Changing a minibinder against flagellar protein FlgN

The target is flagellar protein FlgN from a Planctomycetota bacterium.

Target sequence: MKSERSLINHLEVCVEEDLASQRRLVQLIAQQEAAIVDNDTGALSAATEALEAELRQAPTRSGNRERVLRGLARAWRIHRDSITLASAAERAAEGGERISELRQDLRGATAEVARATRRLAALATMHRNVVREVIDALLGDETSSPVLSAGTLVNAEA

Starting minibinder: MIEKLKKFDKLAEESVNFYKLFTNPDNFEKFNKELYELYLGYYEAFDKLDKDGKKLFKKLYKKKIKKYYGEEE

All structures here are modeled, and the effects on binding are estimates that no experiment has tested.

1. The predicted effect of A12V on binding is detrimental. A12, in the binder's first helix, has no steady contact with the target. With the larger valine the binder cannot be placed reliably, so there are no new contacts to explain the result. The starting design remains the baseline.

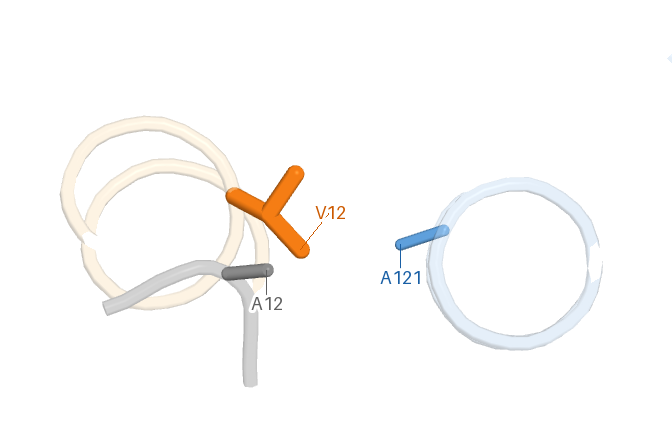
A12V near target A121, with the old side chain gray, the new one orange and target residues blue. Here and below, any dashes link polar atoms that lie close in one sampled model; the description keeps to bonds found in a majority of the models.

2. For binding to the target, E29D+K33T is predicted to be detrimental. In the binder's second helix, E29 rests against target L55 and K33 grazes target E52. Both replacements are shorter and may not reach, but the candidate's placement is too uncertain to tell. The baseline stays.

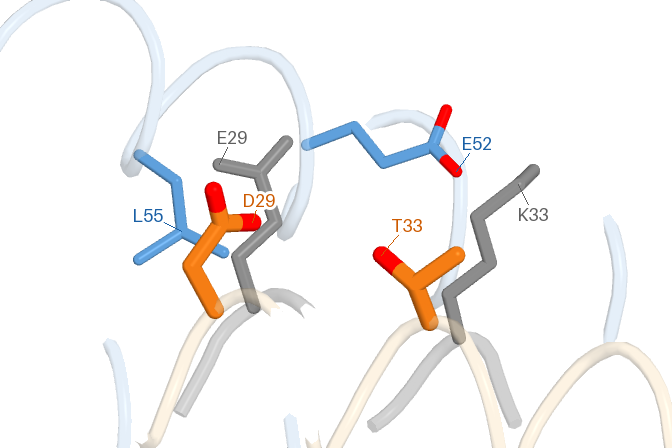
E29D+K33T with target E52 and L55.

3. With Y19S+Y36D+Y43F+L56M, the binder is expected to bind less readily. Binder Y19 has no steady partner, but Y36 covers target L44, S45 and T48, Y43 meets target N39 and T41, and L56 touches target V134. No dependable complex emerges, and the loss cannot be assigned to one change. None is kept.

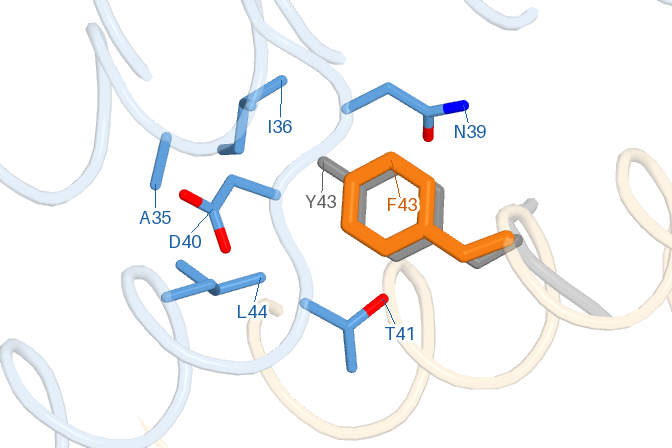
Y43F with target I36, N39, T41 and L44.

4. Against the baseline, L5M+F28M+Y43S+L60F loses on predicted affinity. Binder F28 sits among target L25, I29, L51, L55 and V113, while Y43 meets target N39 and T41, L60 leans on target E133, and L5 has no regular contact. Removing two interface rings could be costly, but the binding arrangement is again unresolved. The candidate is dropped.

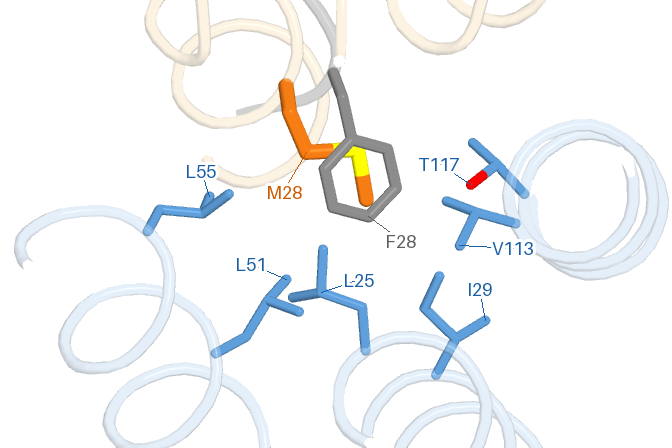
F28M with target L25, I29, L51, L55 and V113.

5. The computed effect of F28Y is neutral. The binder shifts, and of the phenylalanine's hydrophobic partners the tyrosine keeps only target L55. Binder Y42 also leaves target R128. A hydroxyl seems an awkward fit for this greasy patch, and the contacts do not explain the tie. F28 stays.

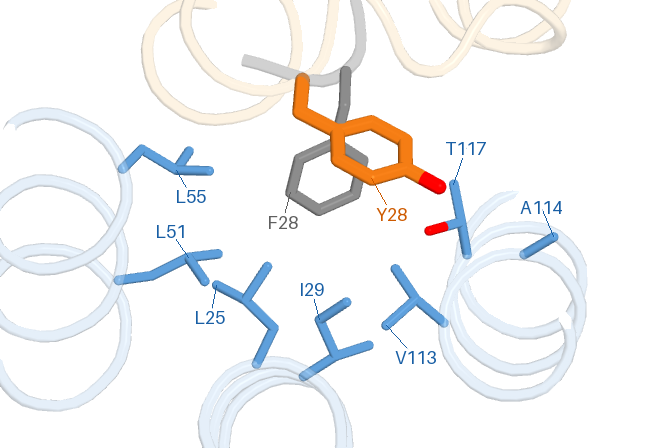
F28Y with target L25, I29, L51, L55 and V113.

6. For binding to the target, Y43F+K64H is predicted to be beneficial. Binder F43 keeps target N39 and T41 and adds L44, a plausible partner for a less polar ring. In the third helix, H64 stays against target M126 and V130 and replaces the lysine's salt bridge to target E133 with a hydrogen bond. The binder also shifts, with its Y39 leaving target L44 and gaining a hydrogen bond to target H127. The two changes cannot be separated, and both enter the baseline.

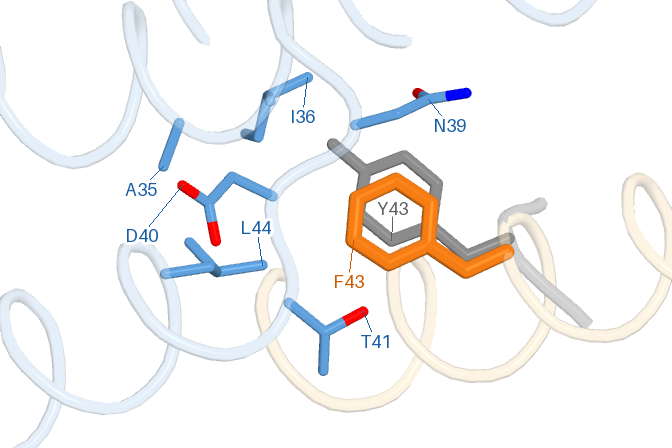
Y43F with target N39, T41 and L44.

7. With Y36E, the binder is expected to bind about as before. The tyrosine lies across target L44, S45 and T48. Glutamate loses L44 but keeps T48 and hydrogen-bonds to S45, while binder N32 gains a hydrogen bond to the backbone of target T48. These polar contacts may offset the missing ring. The baseline keeps Y36.

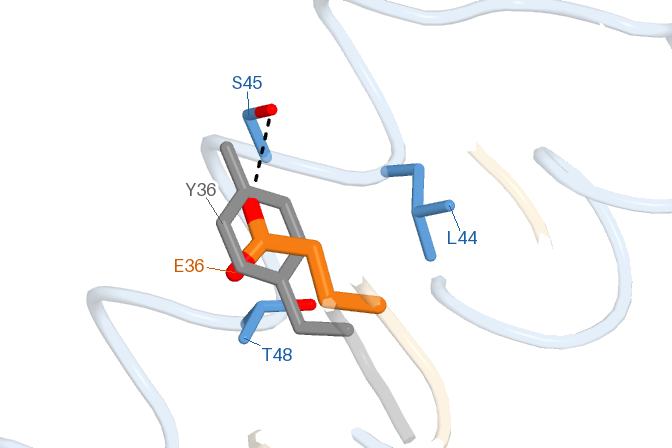
Y36E with target L44, S45 and T48.

8. Against the baseline, L60I wins on predicted affinity. In the binder's third helix, leucine touches target E133 and V134. Isoleucine keeps both and adds V130, and nearby binder L56 picks up target A137. Branching closer to the backbone probably suits this valine-rich surface. I60 is carried forward.

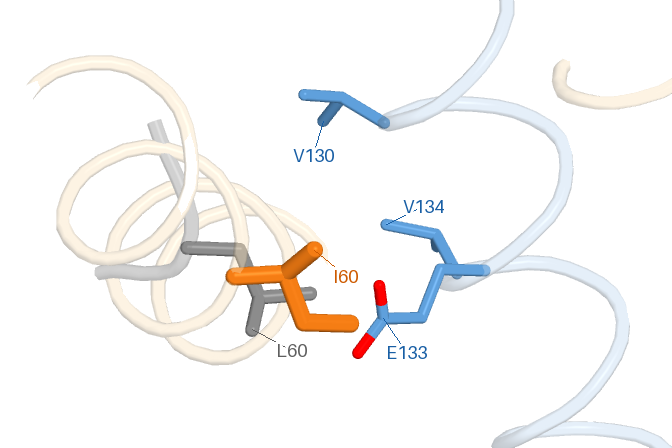
L60I with target V130, E133 and V134.

9. The modeled effect of D9A+Y19S+P25I+G53T on binding is favorable. Binder I25 reaches target L55, where proline had no steady contact, and T53 brushes target V134 and L138, where glycine had none. A9 gives up the aspartate's salt bridge to target R132, and S19 only skims target A121, which the tyrosine pressed against. Added hydrophobic contact or steadier helices might outweigh those losses, but no single change can take the credit. All four join the baseline.

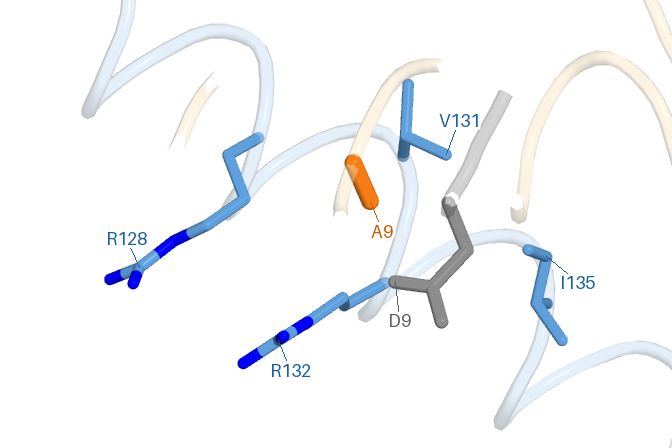
D9A with target R128, V131, R132 and I135.

10. For binding to the target, A9Q+E13W+K33S+K63H is predicted to be neutral. Binder E13 loses its salt bridges to target R128 and R132, K63 loses its bridge to target E133, and K33 its slight touch on target E52. Q9 only grazes target I135. Either these charge pairs matter little, or new contacts compensate, such as binder Y61 hydrogen-bonding to the backbone of target V37. The baseline is unchanged.

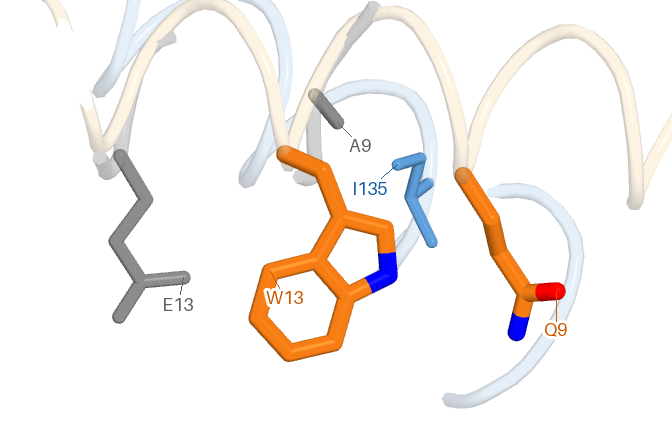
A9Q+E13W near target I135, with the old binder superimposed on the new pose.

11. With A12V, the binder is now expected to bind more readily. Alanine hardly reaches target A124 and R128, whereas valine settles against both, and binder A9 closes on target R128 and V131. This same change was unfavorable in the starting design. The intervening changes have presumably positioned the first helix so that the extra bulk fills a gap. V12 is kept.

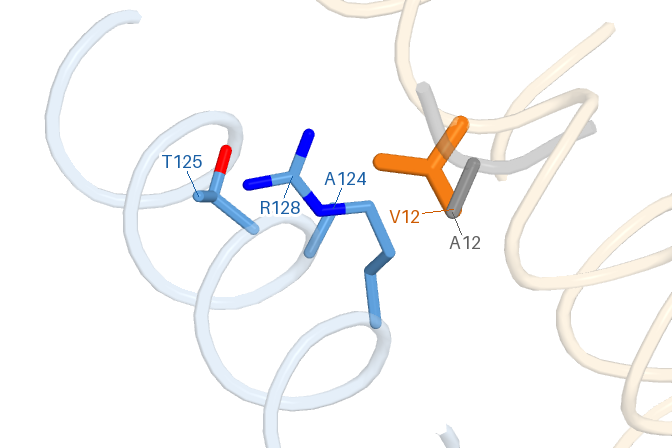
A12V with target A124, T125 and R128.

12. Against the baseline, L5R+F8I+F22Y+I25P loses on predicted affinity. Binder R5 gives up the leucine's contact with target V131, and position 8 moves from target H127 and V131 to L138 and L139. Y22 loses target T117, and P25 leaves target L55. Binder I2 and K6 also come off target I135. The first helix appears to be displaced, though the responsible change is unclear. None is kept.

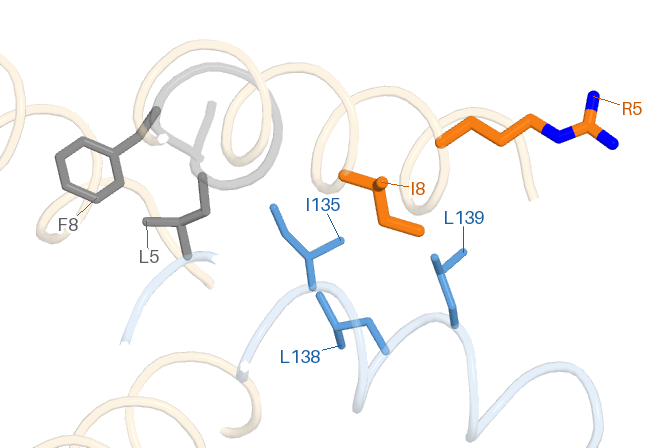
F8I+L5R with target I135, L138 and L139, the old binder superimposed on the new pose.

13. The predicted effect of F22A is detrimental. From the loop between the binder's first two helices, F22 rests on target T117, and alanine makes no lasting contact. Binder A9 and V16 also lose target R128 and A121, respectively, so the ring may help seat the first helix. F22 stays.

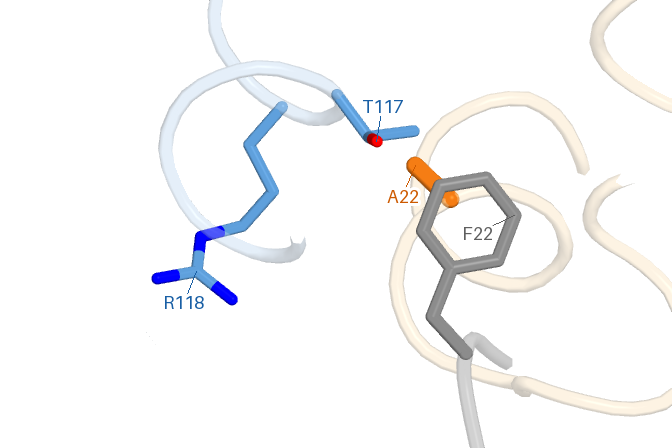
F22A with target T117 and R118, the old binder superimposed on the new pose.

14. For binding to the target, F28L+Y68I is computed to be detrimental. Binder L28 keeps target I29 and L55 but loses L51 and T117. Binder Y68 lies against target E33, A122, L123 and M126 and hydrogen-bonds to E33 and the backbone of R119. Isoleucine, shorter and without a hydroxyl, retains only M126. Either loss could account for the outcome, and the baseline keeps both rings.

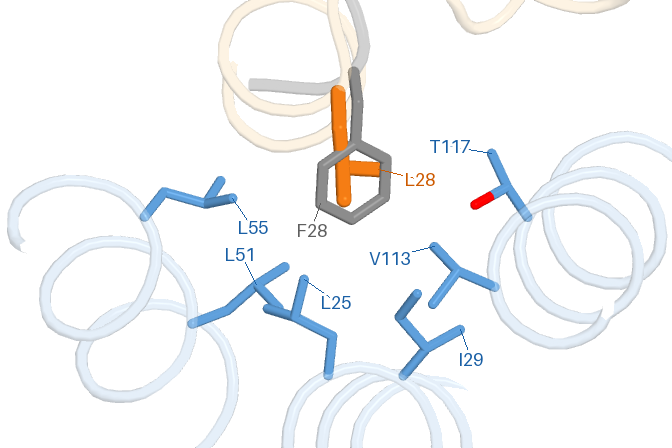
F28L with target I29, L51, L55 and T117.

15. With Y42V, the binder is expected to bind far less readily. From the second helix, Y42 lies against target H127 and V131, and valine holds neither. Binder V16 also loses target A121. The large drop suggests that the ring fills an important space, although valine's weak helix preference may contribute. Y42 stays.

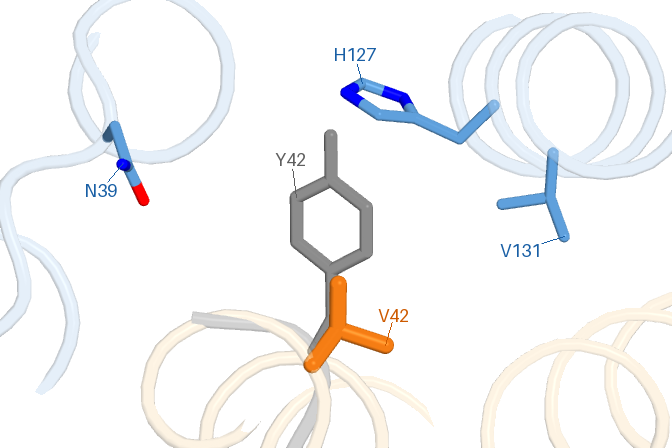
Y42V with target N39, H127 and V131.

16. Against the baseline, I65Y loses on predicted affinity. Binder I65 fits against target V37 and M126, which the tyrosine only brushes. Nearby, binder Y61 and Y68 lose their hydrogen bonds to target H127 and E33, respectively. The bigger ring probably disturbs its neighbors without filling the site well. I65 stays.

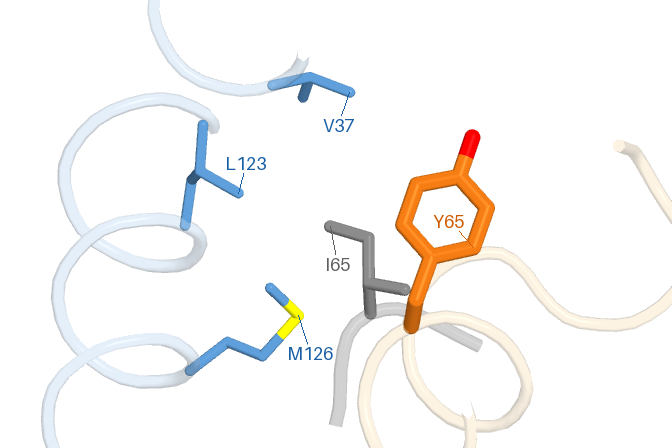
I65Y with target V37, L123 and M126.

The best design is candidate 11, which carries D9A+A12V+Y19S+P25I+Y43F+G53T+L60I+K64H. Its interface is modeled with confidence, and it is predicted to bind far better than the start.

Final sequence: MIEKLKKFAKLVEESVNFSKLFTNIDNFEKFNKELYELYLGYFEAFDKLDKDTKKLFKKIYKKHIKKYYGEEE

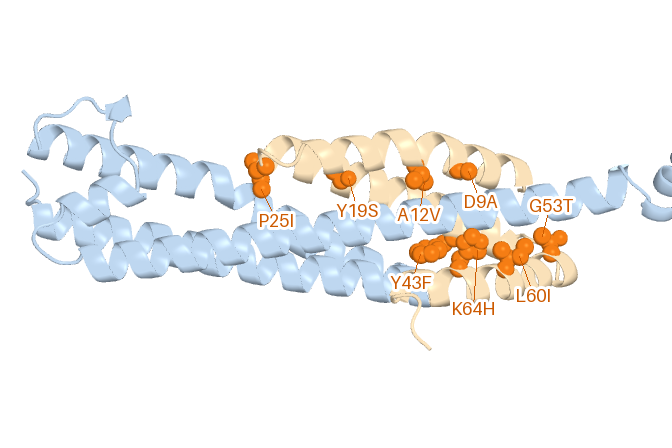
The final complex, with the target pale blue, the binder pale orange and side chains that differ from the start as orange spheres.

The predictions favor a binder that covers the target's helix from T117 to L138 with well-fitted, mostly hydrophobic side chains. The clearest cases for large rings are binder Y42, on target H127 and V131, and F22, on target T117. Compact branched residues suit binder position 60, on target V130 and V134, and position 65, on target V37 and M126. Valine also suits position 12, against target A124 and R128, though only in the improved background.

With less direct evidence, the models favor binder F28 and I25 at the hydrophobic patch around target L55, and F43 by target L44. They also favor rings that can hydrogen-bond: binder Y39 and Y61 to target H127, Y68 to target E33, and H64 to target E133. Binder position 36 tolerates glutamate, and the salt bridges from positions 9, 13 and 63 appear dispensable in the combinations tried. The changes to avoid, by these predictions, are shrinking the rings at binder positions 22 and 42, trimming 28 and 68 together, and putting tyrosine at 65.